Engineer: The starting design is a nanobody against a DUF6894 family protein from Methylobacterium.

Target: MPRYFFHFRDDHGSLGHVDTVLPDSGAARLAAIKMMGKVLSGEAEKMTLSEMWHLEVVDGAEAPVFALQIHSTSTGRNRRLAN

Starting nanobody: QVQLVESGGGLVQPGGSLRLSCAASGSTDNIYRIGWYRQAPGEQRESVASMNSRGRTDYADSVKGRFTISRDNAKNTVALQMNSLKPEDTAVYYCHALVFENPDLVEYWGQGTQVTVSS

Folding the sequences together gives this model.
């Protein structure tokens, strides 16, 4: 089974990383989405919020498998649609 | 797996100080966030103070300037220094951690320690 590497960041830098063996890239994507959901739930109660979270999944060859970005905006700044 | 054990609770007069400690044991290398929640009788549990893996702190407005969270990575302990205590700080204080456990993010709670601020 392939090994996948999960890199978690916010707008201030790396917050952690893990790696594990999973059956395929579909399993890795599901794990990434579940991890991000729990991170956001834990952040919901904090008074200081990051403006961006990023989770990147790569395989053993460092090839991209999946990426997820969450942006938050709490002011009247103009918002862009794109990464 | 992670285990969290609190200590340092007790009875103190208004204006006094207490220092809570949380010892984390087990697979502690991947703690994403660790800190303190509190719950008073009849109230919802609320976040008090926490620290992420980079050391960035977060405090509830009601405790800013009075409480300080700190972490000793060598001892795997997280401490809450509570100064200028008020009766409204009376609650059970819980250590709480979010931990990366492949491929999941798992929540852990301590059993809680009572803090009572009263004359």

How does it sit?

Analyst: The structures and every effect on binding are computational predictions, not measurements. Numbering runs sequentially along each chain, not by an antibody scheme.

The binder's Tyr32 and Phe100 cover a largely hydrophobic patch that includes the target's Phe8, Leu15, Val18, Met35 and Val39. CDR2 lies along target residues His12 to Leu15. The binder's Arg33 and Asp104 form salt bridges with the target's Glu43 and Lys38, respectively.

Engineer: Hypothetically, would D58R in CDR2 loosen or tighten the nanobody's hold on the target?

Analyst: It is predicted to loosen it. The binder's Asp58 rests against the target's Lys46 and hydrogen-bonds to Met47 and Thr48. With arginine, no reliable pose emerges. A positive charge beside Lys46 may be the trouble. The starting design remains the baseline.

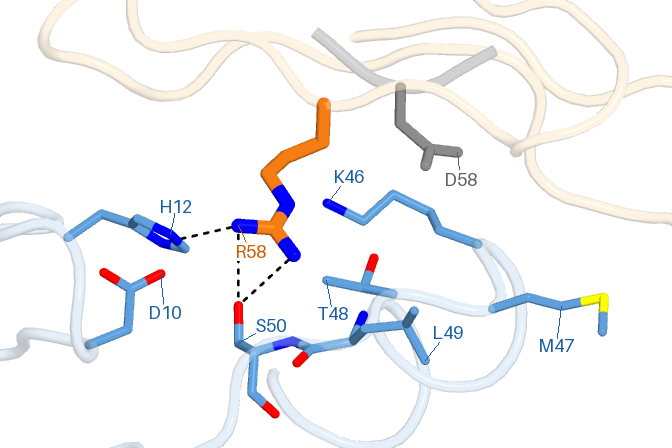
D58R near the target's Lys46, Met47 and Thr48, with the old side chain gray, the new one orange and target residues blue. Only one of the repeated predictions is pictured each time, with dashes for its possible hydrogen bonds; a bond that most other predictions lack is treated as absent in the text.

Engineer: Assuming the R54Y variant were built, would it beat the baseline?

Analyst: Most likely, yes, according to the prediction. In CDR2, Arg54 touches the target's Gly13 and Ser14, bonding to the latter's backbone. Tyrosine still touches both, extends to the target's His12 and Asp10, and hydrogen-bonds to Asp10. A ring with a polar tip seems to suit this edge, although the binder's Tyr37 and Ser47 lose their bonds to the target's Lys46. R54Y enters the baseline.

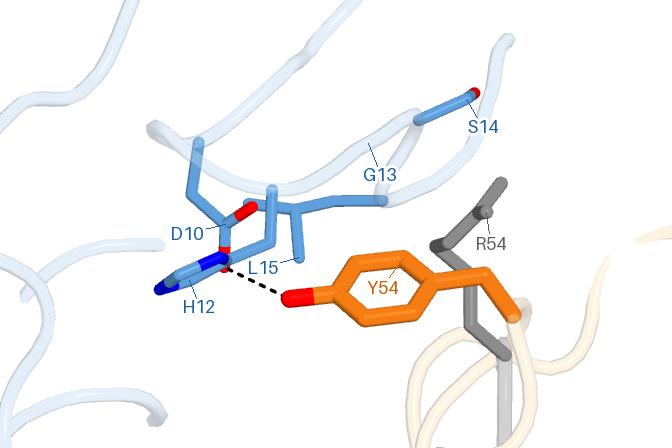
R54Y beside the target's Asp10, His12, Gly13 and Ser14.

Engineer: Briefly: D58M and predicted binding?

Analyst: It impairs it. Methionine contacts the target's Lys46 and Leu49 but cannot reproduce aspartate's hydrogen bonds to the Met47 and Thr48 backbone. The binder's Arg33 also lets go of the target's Gly42. The new packing apparently does not repay those losses, so Asp58 stays.

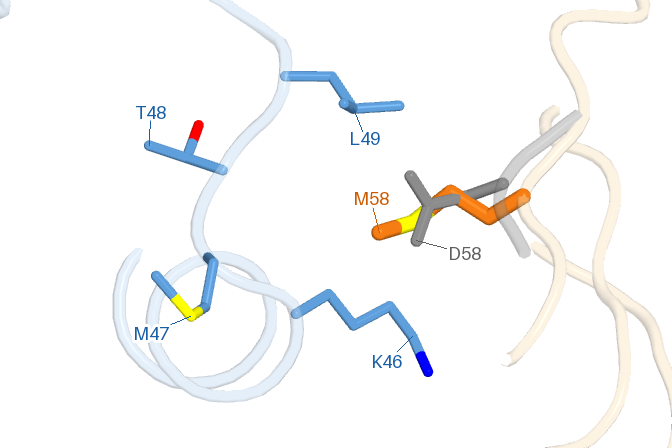
D58M with the target's Lys46, Met47, Thr48 and Leu49.

Engineer: Assume D58F were introduced. Is binding predicted to drop?

Analyst: No, it is predicted to stay about level. Phenylalanine also gives up the backbone bonds, while lying against the target's Lys46 and Thr48, and the binder's Tyr37 regains its bond to Lys46. So aspartate is not indispensable. Perhaps a flat ring compensates better than flexible methionine. The baseline is unchanged.

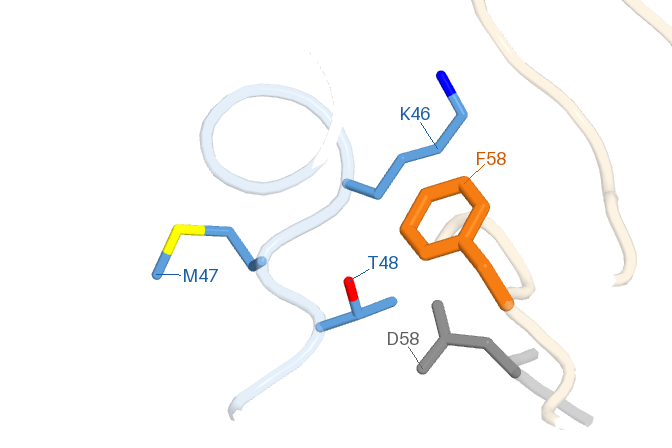
D58F next to the target's Lys46, Met47 and Thr48.

Engineer: Would Y32V in CDR1 weaken or strengthen binding?

Analyst: It is predicted to weaken it greatly. The binder's Tyr32 nestles against the target's Leu15, Val39 and Glu43, hydrogen-bonding to Glu43 and the Val39 backbone. The valine variant has no dependable pose. Valine is hydrophobic but short and has no hydroxyl, so it presumably cannot do both jobs. Tyr32 stays.

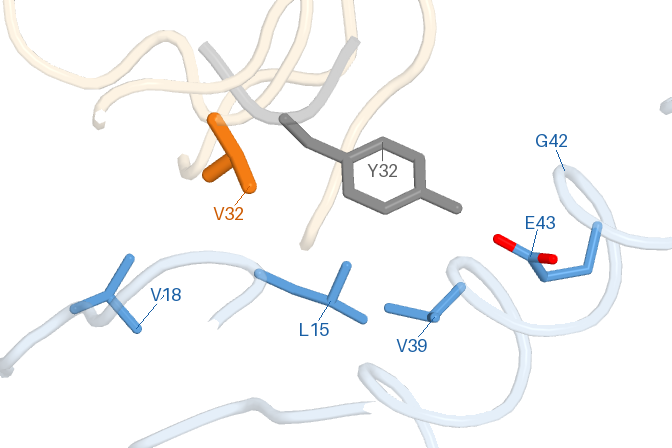
Y32V among the target's Leu15, Val39 and Glu43.

Engineer: If F100Q were built, would it outdo the baseline?

Analyst: Probably not; it is expected to fall far short. Phe100 in CDR3 sits on the target's Phe8, Gly16, Met35 and Val39. With glutamine, the binder's placement becomes uncertain. A polar amide is likely a poor replacement for a ring on such an oily surface. Phe100 is kept.

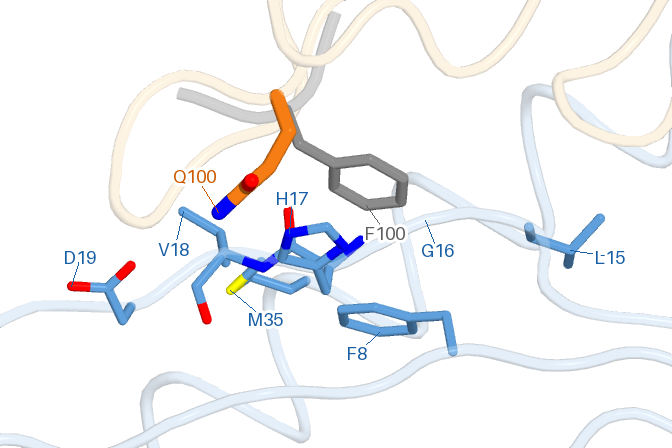
F100Q, with the variant laid onto the earlier design's pose, near the target's Phe8, Gly16 and Met35.

Engineer: In short, what does P103A do to binding?

Analyst: It improves it, in the prediction. Pro103 in CDR3 presses on the target's Thr20 and Ala31, whereas alanine only grazes those and Met35. The contacts do not explain the gain, though removing proline's rigid ring might let the loop settle more comfortably. P103A joins R54Y in the baseline.

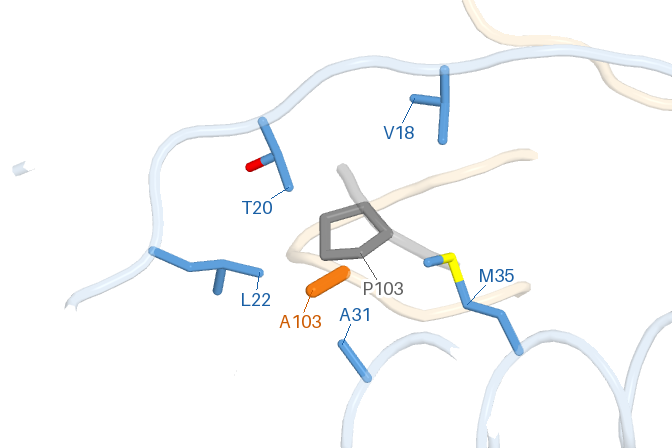
P103A near the target's Thr20, Ala31 and Met35.

Engineer: Suppose Y54F were introduced. Is binding predicted to drop?

Analyst: Yes, sharply. In this baseline, the binder's Tyr54 lies on the target's Ser14 and Leu15. Phenylalanine keeps those and adds Gly16 and His17, while the binder's Asp58 loses its bond to the target's Met47. The substitution removes only a hydroxyl, which suggests that group matters. However, its earlier bond to the target's Asp10 is absent from this baseline's model, so the mechanism is uncertain. Tyr54 stays.

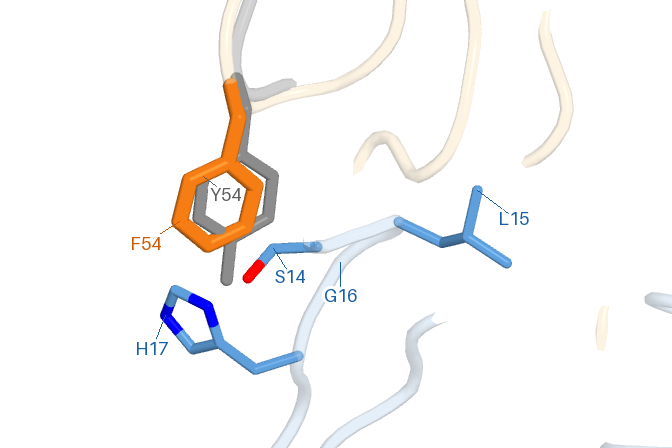
Y54F along the target's Ser14, Leu15, Gly16 and His17.

Engineer: Hypothetically, would A103K leave the nanobody a stronger binder or a weaker one?

Analyst: A weaker one, as computed. Where alanine brushes the target's Thr20, Ala31 and Met35, lysine leans on Ala31 and finds no charged partner. The binder's Arg33 gains a salt bridge to the target's Glu45 but leaves Lys46. Since alanine beats both proline and lysine, this spot may prefer something small. Ala103 is retained.

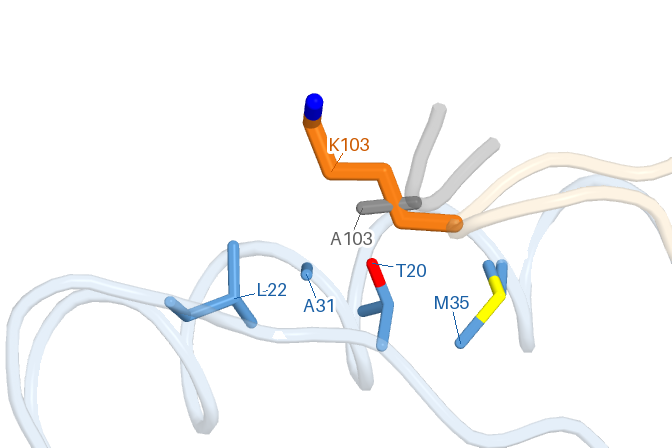
A103K beside the target's Thr20, Ala31 and Met35.

Engineer: Assuming Y54R were built, would it beat the baseline?

Analyst: Probably not; it is predicted to fall short. Tyrosine contacts the target's Ser14 and Leu15, while the restored arginine spans His12 to Leu15 and bonds to the His12 backbone. That broader contact does not account for the decline, but tyrosine now outranks arginine with either proline or alanine at binder position 103. It stays.

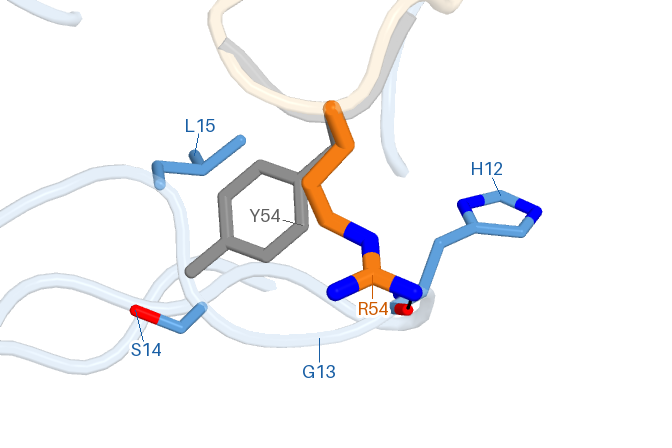
Y54R, with the old binder laid onto the new pose, beside the target's His12, Gly13, Ser14 and Leu15.

Engineer: Briefly: N30S and expected binding?

Analyst: It improves it. Asn30 in CDR1 has no lasting hold on the target, whereas serine hydrogen-bonds to the backbone of the target's His17. The shorter side chain plausibly fits better against that strand. The binder's Asp58 loses its bond to the target's Met47, yet the variant comes out ahead, and N30S is carried forward.

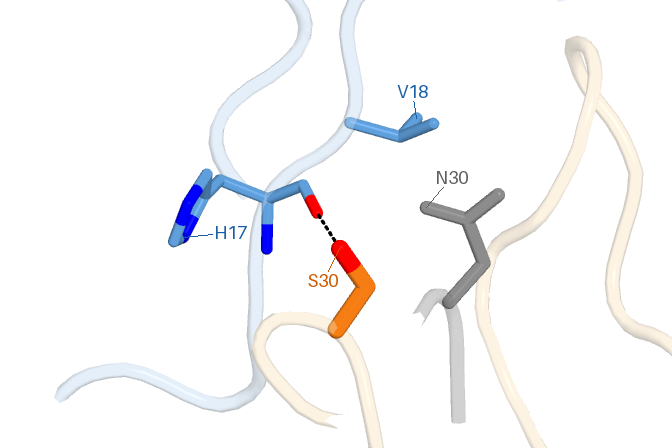
N30S next to the target's His17 and Val18.

Engineer: Assume D29G were introduced next door. Is binding predicted to drop?

Analyst: No, it is predicted to hold roughly steady. The binder's Asp29 only skims the target's His17, and glycine makes no consistent contact, so there seems little to lose. The binder's Arg56 comes near the target's like-charged Lys46, without an evident net cost. The baseline keeps Asp29.

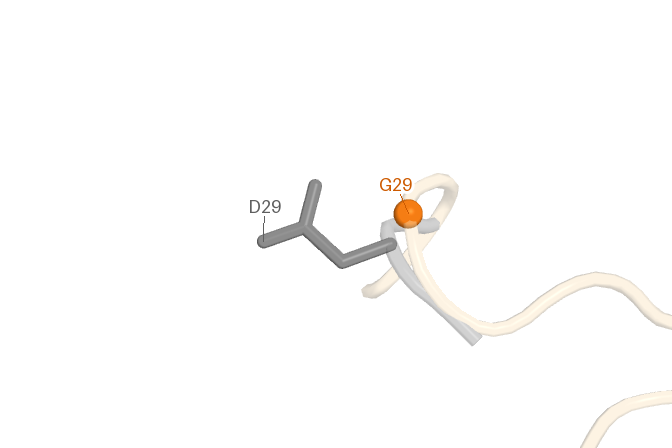
D29G, with no target residue close enough to be drawn.

Engineer: Would D104I in CDR3 help or hurt binding?

Analyst: It is predicted to hurt it badly. The binder's Asp104 forms a salt bridge with Lys38 on the target's helix. Isoleucine cannot pair with that charge, and the variant yields no trustworthy pose. The bridge probably helps anchor the loop, so Asp104 stays.

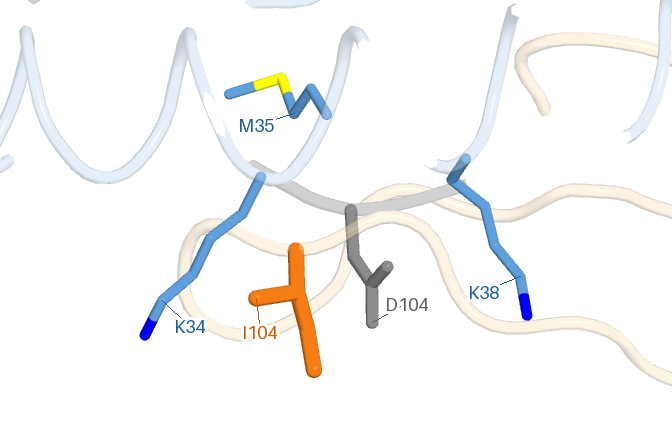
D104I near the target's Lys34, Met35 and Lys38.

Engineer: If V106D were built, would it surpass the baseline?

Analyst: Probably not; they are predicted to be about even. Neither valine nor aspartate at this CDR3 position keeps in touch with the target, which likely explains why the new charge matters little. Val106 remains.

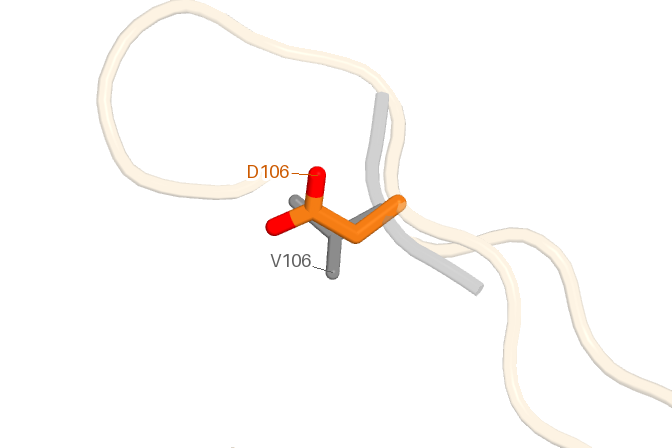
V106D, with no target residue near enough to be shown.

Engineer: In brief, D58G and predicted binding?

Analyst: It impairs it. The binder's Asp58 now just rests on the target's Lys46, and glycine scarcely reaches Lys46 or Thr48. The binder's Tyr32 also loses its bond to the target's Val39 backbone. Some side-chain bulk against Lys46 seems useful, although methionine shows that bulk alone is not enough. Asp58 is kept.

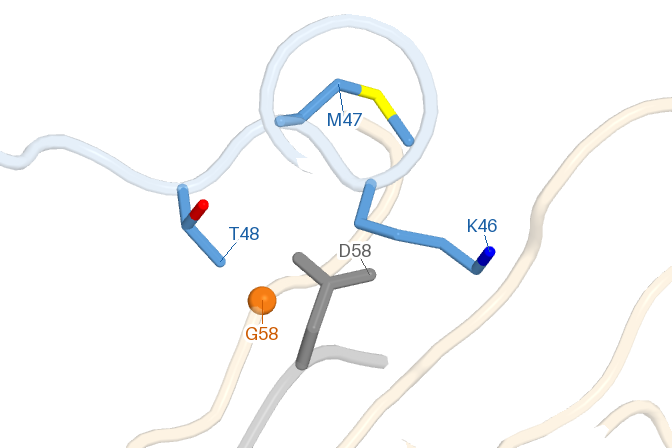
D58G with the target's Lys46, Met47 and Thr48.

Engineer: Assume D58K were introduced. Is binding predicted to drop?

Analyst: Yes, steeply. Lysine keeps aspartate's contact with the target's Lys46, adds Met47 and Thr48, and even forms a salt bridge with Glu43. The binder's Tyr32 again loses its bond to the target's Val39. As with arginine, I infer that a positive charge is unwelcome beside Lys46, whatever else it touches. Asp58 stays.

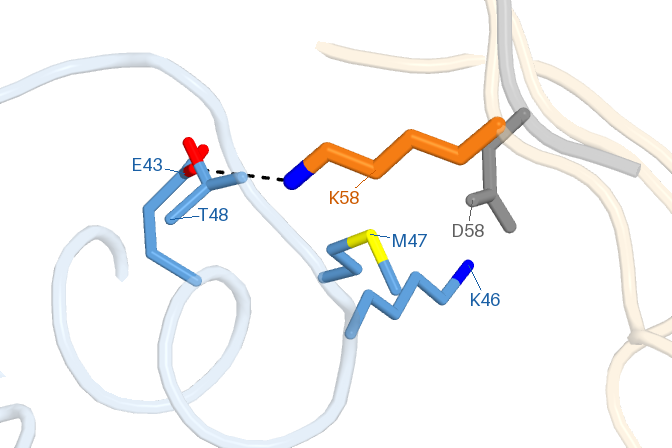
D58K among the target's Glu43, Lys46, Met47 and Thr48.

Engineer: Which design comes out best overall?

Analyst: The one carrying N30S, R54Y and P103A. It is predicted to bind far better than the start, with a confidently modelled interface in which the binder's Tyr54 again bonds to the target's Asp10.

Final nanobody: QVQLVESGGGLVQPGGSLRLSCAASGSTDSIYRIGWYRQAPGEQRESVASMNSYGRTDYADSVKGRFTISRDNAKNTVALQMNSLKPEDTAVYYCHALVFENADLVEYWGQGTQVTVSS

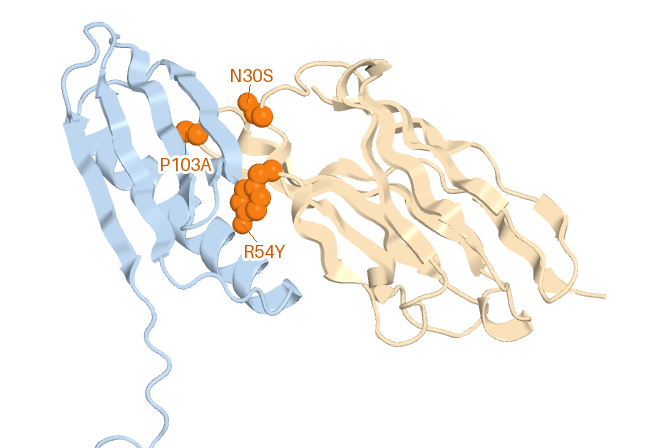
The whole final complex, with the target pale blue, the binder pale orange and the side chains that differ from the start as orange spheres.

Engineer: What does this target want from a binder?

Analyst: The predictions favor three anchors on the binder: Tyr32 against the target's Leu15, Val39 and Glu43; Phe100 on the hydrophobic patch around the target's Phe8, Val18 and Val39; and Asp104 paired with the target's Lys38. Around these, they favor tyrosine at binder position 54 by the target's Asp10, serine at 30 for the target's His17 backbone, and a small alanine at 103. Binder position 58 takes aspartate or phenylalanine about equally, while 29 and 106 tolerate the substitutions tried.

They argue against shrinking Tyr32, making position 100 polar, swapping Asp104 for a hydrophobic residue, removing the Tyr54 hydroxyl or putting lysine at 103. At position 58, facing the target's Lys46, they disfavor glycine, methionine and either positively charged residue tried, even when it makes more contacts.